The target was pyrimidine/purine nucleoside phosphorylase from Laribacter hongkongensis: MTHFENASIQKTANVYFDGKCISHNLTLPDGSRKSVGVILPATLEFNTGAPEIMEVLAGQCRVTLADAPASQTYEAGQSFNVPGNSHFTIEVTDTLHYVCHFG

The starting binder was an antibody Fv: VH: QVQLVESGGGVVRPGRSLRLSCAASGFTFSKYGMNWVRQAPGKGLEWVAYISSDGAVKYYRDSVKGRFTISRDDSKNTLYLQMNSLRTEDTAVYYCARLKKKKVSRRQSTYVMDVWGLGTTVTVSS VL: DIVMTQSPLSLSVTPGEPASISCRSSQSVVKSNGLQQLDWYLQKPGHSPQLLIYLASYRFSGVPDRFSGSGSGTEYTLKISRVEAEDVGVYYCMQTFEIPLTFGQGTKLEIK

This is the structural model for those sequences.
């Protein structure tokens, strides 16, 4: 599925890390919340409140989750879970296109 | 006297299932990520799977994905490995290992397998 | 997967003499923050593995100071300055840079 249908889109983008990560929030007709975004080449550290699922649409990243024994590489078509109340490091070498699924 | 003890190994035919258990004692089990590592007869060590302390993150080696499931029950201080569709190449001694955080600096840490169980033997043969 | 290649695969050492075991990775196992994601384990005969060295050069608690580790990039070395009878077993390097975690094929240390 390459499109979200009938989504409500927040016009103002979220801008993180001096523009290295940019996303827009979406609300789907069923009330579920997503964000779609890009991460430019960089190494960034994110903190999480609620658990998230990160879906990779394009590009490649290396993710190190808190208390994980090593990093995992993800590319288009793959997803990874991020625990709530945690943090992770993401290394991006090719601009990453992603969807974040909240909850 | 931190201790890990595996059980549930045995001799089974290909295509069958086994569930391994790893009983933990002497530490707060819920605070630690856990691993399964195996060793085929006369061979070296091979990492199998990992589960985070809260159970939210699981990693597997490719050769067991879809067949093996790592899980934990913190109320019983027990780690599990459900092994389905077993193959002869899964024959090994299976160890559980605790993952411990080692701080290196104020903002840098690594993780090591500091405590290993005694192992349980799984034999898959026709 | 990152392939870890150990050499030699076995060695026989006179007690009191040094030993050196090398481990080569198929790609760098050094993180962007400089941490060398390489651990060493010893499996004594009939026992489960035990941690010796982590991050290439840090001795784990209780490991004698005759064990030392070094290396960078793709090449790492474990040295035992004076081999003792209790050091007999199989030594494994393992990378923690990327999933899956991978071990070298092991180096068997014996006493002459």
């Amino acid at each position: 599925m390459t499109h979200f249908e009938n989504a409500s889109i927040q016009k103002t983008a979220n801008v993180y890390f001096d523009g290295k990560c940019i996303s827009h929030n979406l609300t789907l007709p069923d009330g579920s919340r997503k964000s779609v975004g890009v991460i430019l080449p960089a190494t960034l550290e994110f903190n999480t409140g609620a658990p998230e699922i990160m879906e990779v649409l394009a590009g490649q990243c290396r993710v190190t989750l808190a208390d994980a024994p090593a990093s995992q590489t993800y590319e288009a078509g793959q997803s990874f879970n991020v625990p709530g109340n945690s943090h992770f490091t993401i290394e991006v070498t090719d601009t990453l296109h992603y969807v974040c699924h909240f909850g | 006297q931190v201790q890990l003890v595996e059980s549930g190994g045995g001799v089974v035919r290909p295509g069958r299932s086994l569930r391994l258990s790893c009983a933990a004692s002497g530490f707060t089990f819920s605070k630690y990520g856990m691993n399964w590592v195996r060793q085929a007869p006369g061979k070296g060590l091979e990492w199998v799977a990992y589960i985070s302390s809260d159970g939210a993150v699981k990693y597997y080696r490719d050769s067991v994905k879809g067949r093996f499931t790592i899980s934990r029950d913190d109320s019983k201080n027990t780690l599990y490995l459900q092994m389905n569709s077993l193959r002869t190449e899964d024959t090994a001694v299976y160890y559980c290992a605790r993952l411990k955080k080692k701080k290196v600096s104020r903002r840098q840490s690594t993780y090591v397998m500091d405590v290993w169980g005694l192992g349980t033997t799984v034999t898959v043969s026709s | 997967d990152i392939v870890m290649t150990q050499s030699p695969l076995s060695l026989s050492v006179t007690p009191g003499e040094p030993a050196s075991i090398s481990c080569r990775s198929s790609q760098s196992v050094v993180k962007s923050n400089g941490l060398q994601q390489l651990d060493w384990y010893l499996q004594k005969p009939g026992h489960s593995p035990q941690l010796l060295i982590y991050l290439a050069s840090y001795r784990f608690s209780g490991v004698p100071d005759r064990f030392s580790g070094s290396g960078s990039g793709t090449e790492y070395t474990l040295k035992i300055s004076r081999v003792e009878a209790e050091d007999v077993g199989v030594y494994y390097c393992m990378q923690t840079f990327e999933i899956p975690l991978t071990f070298g094929q092991g180096t068997k240390l014996e006493i002459k």

H: and L: mark the antibody's heavy and light chains, each numbered sequentially, and unprefixed residues belong to the target. All structures and changes in binding were computed, and none was checked by experiment.

The site centred on the target loop from Asp67 to Ser71 and its flanking strands. Initially, H:Tyr50, H:Ser53 and H:Tyr111 hydrogen-bonded to Asp67, while H:Tyr50, H:Leu99 and L:Leu101 lay against Pro69. In CDR-L3, L:Phe97 and L:Ile99 paired backbones with Ser71, and L:Glu98 formed a salt bridge with Arg62. Each variant was built on and compared with the reference, the best design up to that point.

H:p.Leu99Ile/L:p.Glu98Arg was expected to hurt binding greatly. H:Leu99 had rested on Pro69, and L:Glu98 had engaged Arg62 and Thr73. The variant could not be placed reliably on the target, so its contacts were unknown. Repulsion between the new arginine and Arg62 was plausible, but so was a poor fit of the β-branched isoleucine.

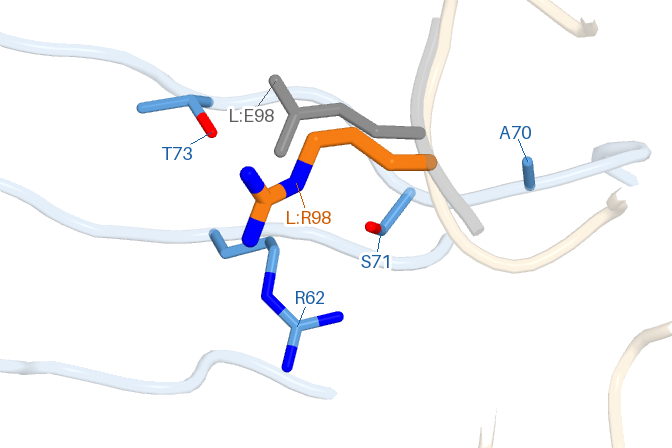
L:p.Glu98Arg is shown with the old side chain in gray, the new one in orange, and target residues Arg62, Ala70, Ser71 and Thr73 in blue. The close-ups each come from a single predicted structure, whose polar contacts are dashed; the description keeps to bonds found in a majority of the models.

H:p.Tyr50Asn/L:p.Phe97Trp was expected to hurt, though with some doubt. The shorter H:Asn50 still reached Pro69 but lost the tyrosine's hydrogen bonds to Asp67 and its contact with Ala68. L:Trp97 preserved the phenylalanine's contacts and added a backbone hydrogen bond to Arg62, so the heavy-chain losses seemed the likelier cost.

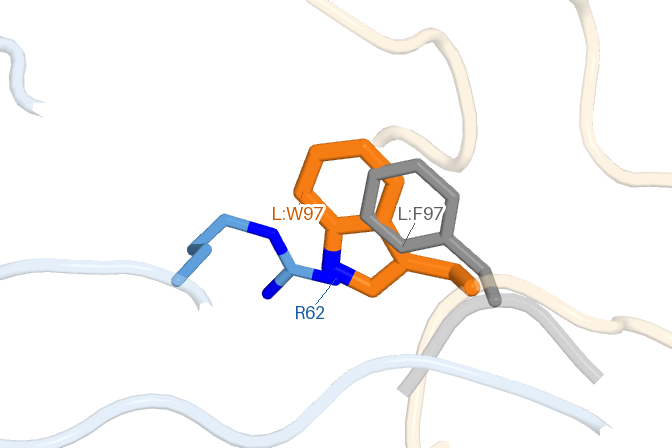
L:p.Phe97Trp is shown beside Arg62.

H:p.Ser53Lys/H:p.Lys101Arg was expected to help, and became the reference. In CDR-H2, the serine's hydrogen bond to Asp67 gave way to a salt bridge from H:Lys53. Neither residue at H:101 had a stable target contact. Pairing a positive charge with the loop's carboxylate was the likely benefit, although the mutations were not tested separately.

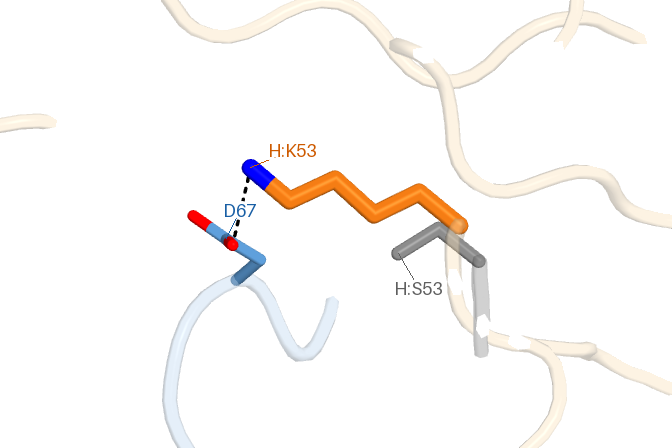
H:p.Ser53Lys is shown beside Asp67.

The expected effect of L:p.Ser32Lys/L:p.Phe97Asp was to hurt binding. L:Asp97 exchanged aromatic packing against Arg62 for a salt bridge and a backbone hydrogen bond. L:Lys32 only grazed Thr43 and Glu91, much as the serine had grazed Glu91. Charged groups must shed water to enter an interface, and these contacts may not have repaid that cost in this background.

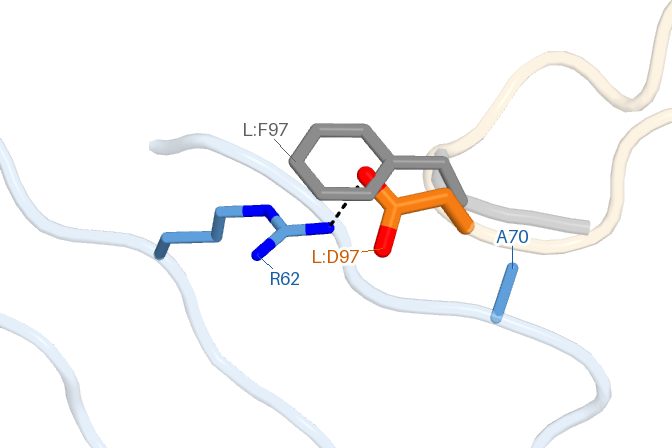
L:p.Phe97Asp appears with Arg62 and Ala70.

L:p.Lys31Gly/L:p.Glu98Pro was expected to hurt severely. Glycine removed a faint contact with Thr64, while proline gave up the bonds to Arg62 and Thr73 and made only glancing contacts instead. Both can also alter a loop's shape, glycine by loosening the backbone and proline by restricting it, here between the residues paired with Ser71.

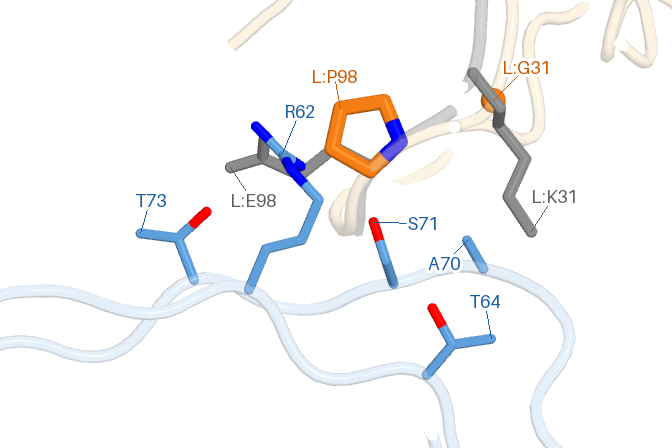
L:p.Lys31Gly/L:p.Glu98Pro appears with Arg62, Thr64, Ser71 and Thr73.

The pair H:p.Tyr59Ile/L:p.Ile99Leu was expected to hurt. H:Tyr59 had brushed Leu65, Ala68, Gln72 and Tyr74, whereas isoleucine brushed only Gln72. L:Leu99 stayed against Ala70 but no longer packed against Gln72. Elsewhere, Asp67 lost its salt bridge with H:Lys53 and its hydrogen bond from H:Tyr111, which may have outweighed the new hydrogen bonds it gained.

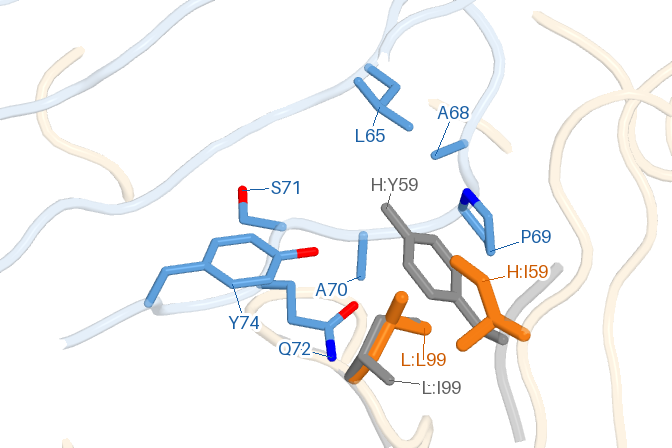
H:p.Tyr59Ile/L:p.Ile99Leu is drawn with Leu65, Ala68, Ala70, Gln72 and Tyr74.

H:p.Ala56Leu/H:p.Tyr111Leu was expected to make little difference, and was not kept. H:Leu56 traded contact with Pro83 for a backbone hydrogen bond to Asn81. In CDR-H3, H:Leu111 lacked the tyrosine's hydrogen bond but lay against Asp67 and Ala68, suggesting that packing could stand in for the hydroxyl.

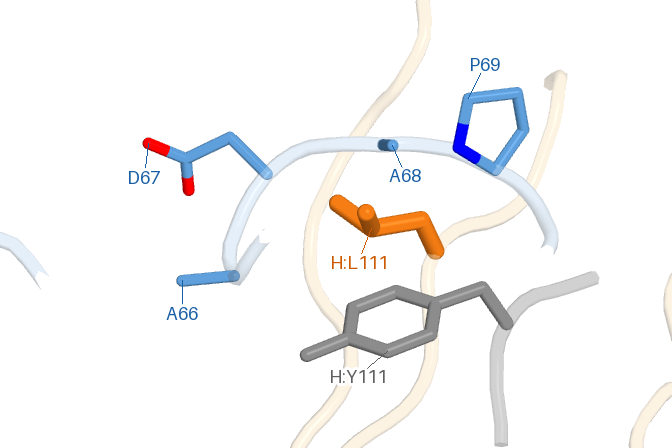
H:p.Tyr111Leu is shown with Ala66, Asp67, Ala68 and Pro69.

No real change was expected from H:p.Tyr111Thr/L:p.Ile99Ala, so the reference stood. H:Thr111 remained against Asp67 but hydrogen-bonded to the Ala68 backbone instead. L:Ala99 lost the packing against Ala70 and Gln72 yet kept the Ser71 pairing, which used only main-chain atoms. New CDR-H2 contacts with Ala68 and Asn81 may have balanced the losses.

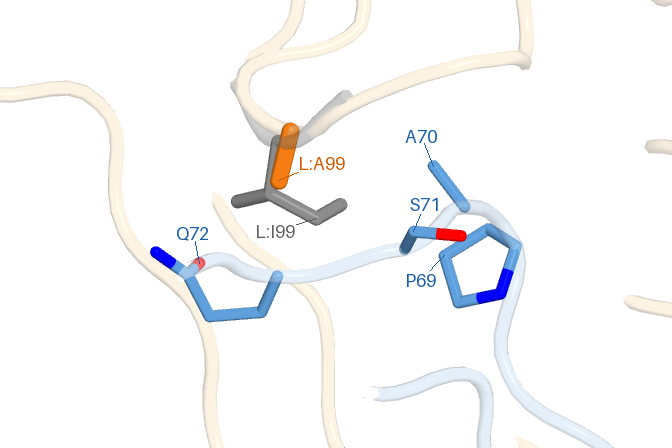
L:p.Ile99Ala is shown with Pro69, Ala70, Ser71 and Gln72.

H:p.Val57Trp/H:p.Tyr59Trp was expected to hurt badly. H:Trp57 added Asn81 to the valine's contacts with Leu65 and Pro83. H:Trp59 replaced the tyrosine's light touches with packing along Ala68, Pro69 and Ala70, while L:Leu101 lost Pro69. Two bulky indoles may have crowded the interface, but the contacts alone did not explain so large a setback.

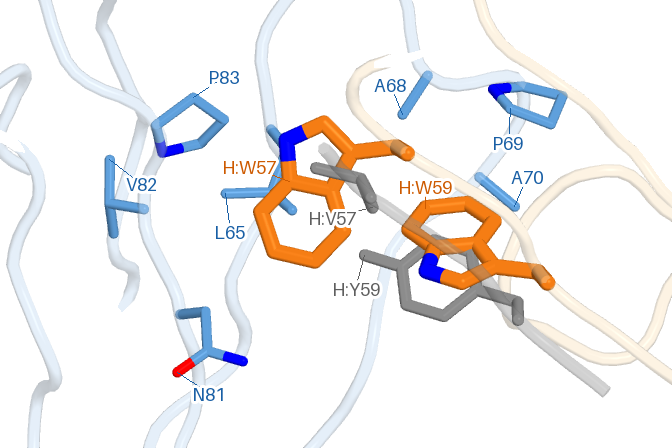
H:p.Val57Trp/H:p.Tyr59Trp appears with Leu65, Ala68, Pro69, Ala70, Asn81 and Pro83.

H:p.Tyr111Met/L:p.Glu98Leu was expected to help slightly, and both mutations were carried forward. L:Leu98 replaced the glutamate's polar bonds with packing against Arg62 and Ser71, so the salt bridge there appeared dispensable. H:Met111 lay against Asp67 without the tyrosine's hydrogen bond, and H:Arg101 now formed a salt bridge with that aspartate. Removing the hydroxyl may have opened the carboxylate to a charged partner.

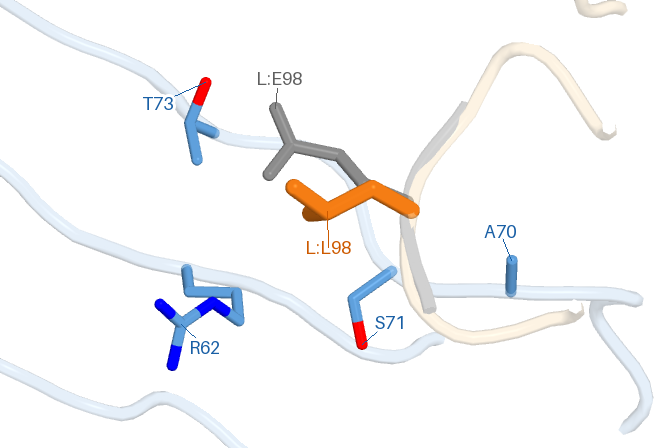
L:p.Glu98Leu is drawn with Arg62, Ala70, Ser71 and Thr73.

With H:p.Ala56Leu/L:p.Ser32Lys, binding was expected to stay about the same, and the reference was retained. Like the alanine, H:Leu56 only skimmed Asn81 and Pro83. L:Lys32 turned a marginal contact with Glu91 into a salt bridge and hydrogen-bonded to Thr43. The cost of desolvating and immobilizing a lysine may have cancelled that gain.

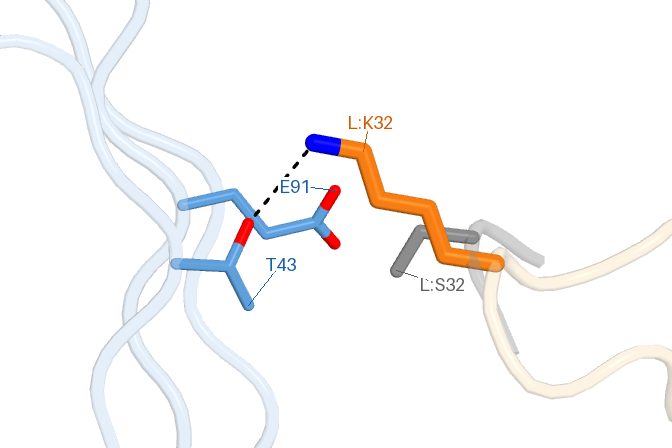
L:p.Ser32Lys is shown with Thr43 and Glu91.

H:p.Arg101Lys/L:p.Phe97Asp was expected neither to help nor to hurt appreciably, and was set aside. H:Lys101 maintained the arginine's salt bridge to Asp67. L:Asp97 again swapped packing against Arg62 for a salt bridge and a backbone hydrogen bond, with no evident advantage over the aromatic ring.

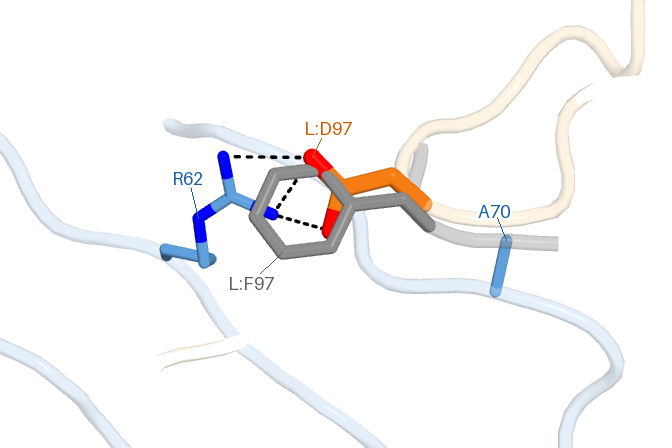
L:p.Phe97Asp is drawn beside Arg62 and Ala70.

H:p.Ala56Leu/L:p.Ile99Tyr was expected to help a little, and became the reference. H:Leu56 settled against Pro83, which the alanine had scarcely reached. L:Tyr99 gave up Gln72 but packed along Pro69, Ala70 and Ser71, with the backbone pairing intact. Earlier variants carrying H:Leu56 had been neutral, which pointed to the tyrosine's broad ring without isolating its effect.

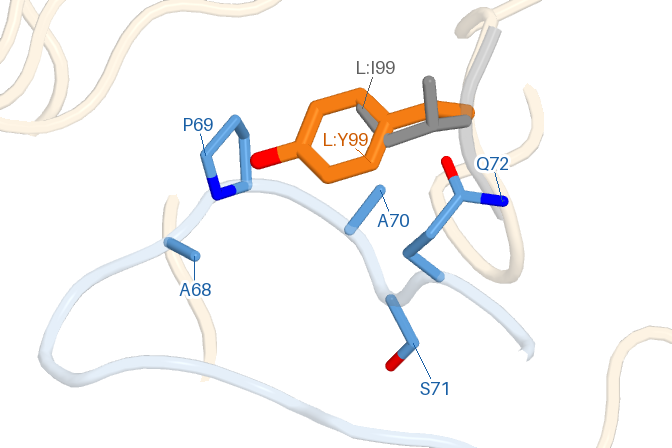
L:p.Ile99Tyr appears with Pro69, Ala70, Ser71 and Gln72.

H:p.Lys53Arg/L:p.Leu101Tyr was expected to hurt a great deal. In the reference, H:Lys53 had paired with Asp67, and L:Leu101 had fitted against Pro69 and Ala70. The variant gave no trustworthy model of the complex. Since arginine preserved the charge, a lack of room for tyrosine was a reasonable guess.

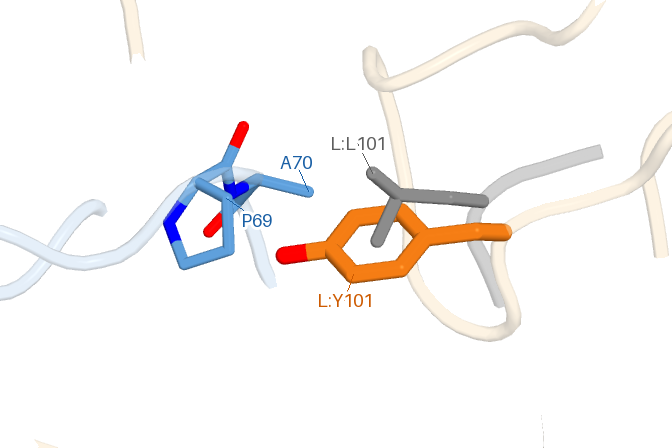
L:p.Leu101Tyr is shown beside Pro69 and Ala70.

H:p.Lys53Arg/H:p.Arg107Leu was expected to leave binding essentially unchanged, and was not adopted. H:Arg53 kept the salt bridge to Asp67, and neither residue at H:107 made lasting contact with the target. This tolerance of H:Arg53 implicated L:Tyr101 in the preceding result.

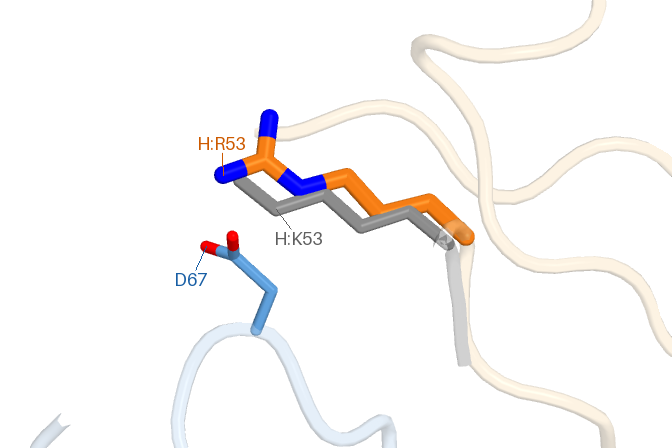
H:p.Lys53Arg is shown beside Asp67.

The best design overall carried H:p.Ser53Lys/H:p.Ala56Leu/H:p.Lys101Arg/H:p.Tyr111Met and L:p.Glu98Leu/L:p.Ile99Tyr, which together were expected to help greatly relative to the start. Its sequence was: VH: QVQLVESGGGVVRPGRSLRLSCAASGFTFSKYGMNWVRQAPGKGLEWVAYISKDGLVKYYRDSVKGRFTISRDDSKNTLYLQMNSLRTEDTAVYYCARLKRKKVSRRQSTMVMDVWGLGTTVTVSS VL: DIVMTQSPLSLSVTPGEPASISCRSSQSVVKSNGLQQLDWYLQKPGHSPQLLIYLASYRFSGVPDRFSGSGSGTEYTLKISRVEAEDVGVYYCMQTFLYPLTFGQGTKLEIK

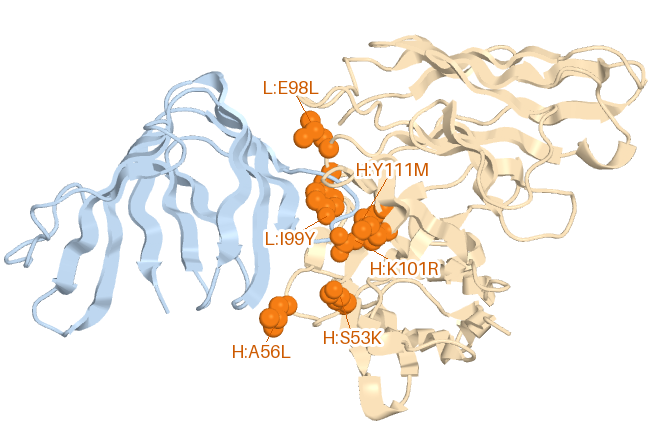
The whole final complex is shown with the target in pale blue, the binder in pale orange and the side chains that differ from the start as orange spheres.

The predictions favored a binder that met Asp67 with positive charge and covered the rest of its loop with well-fitted packing. Either lysine or arginine served at H:53. H:101 could also reach Asp67, although that salt bridge was absent from the confidently modelled final interface. H:Tyr50, H:Leu99, H:Met111, L:Tyr99 and L:Leu101 surrounded Pro69, with H:111 accepting varied side chains. CDR-L3 paired its backbone with Ser71 and laid nonpolar L:Phe97 and L:Leu98 against Arg62. At the edges, aliphatic H:Leu56 and H:Val57 covered Pro83, while H:Tyr59 hydrogen-bonded to Tyr74, and L:Ser32 to Thr43 and Glu91.

The predictions disfavored tyrosine at L:101, paired tryptophans at H:57 and H:59, arginine or proline at L:98, isoleucine at H:59 and probably asparagine at H:50, though each was seen only in a double mutant. Variants that added salt bridges to Arg62 or Glu91 brought no predicted gain.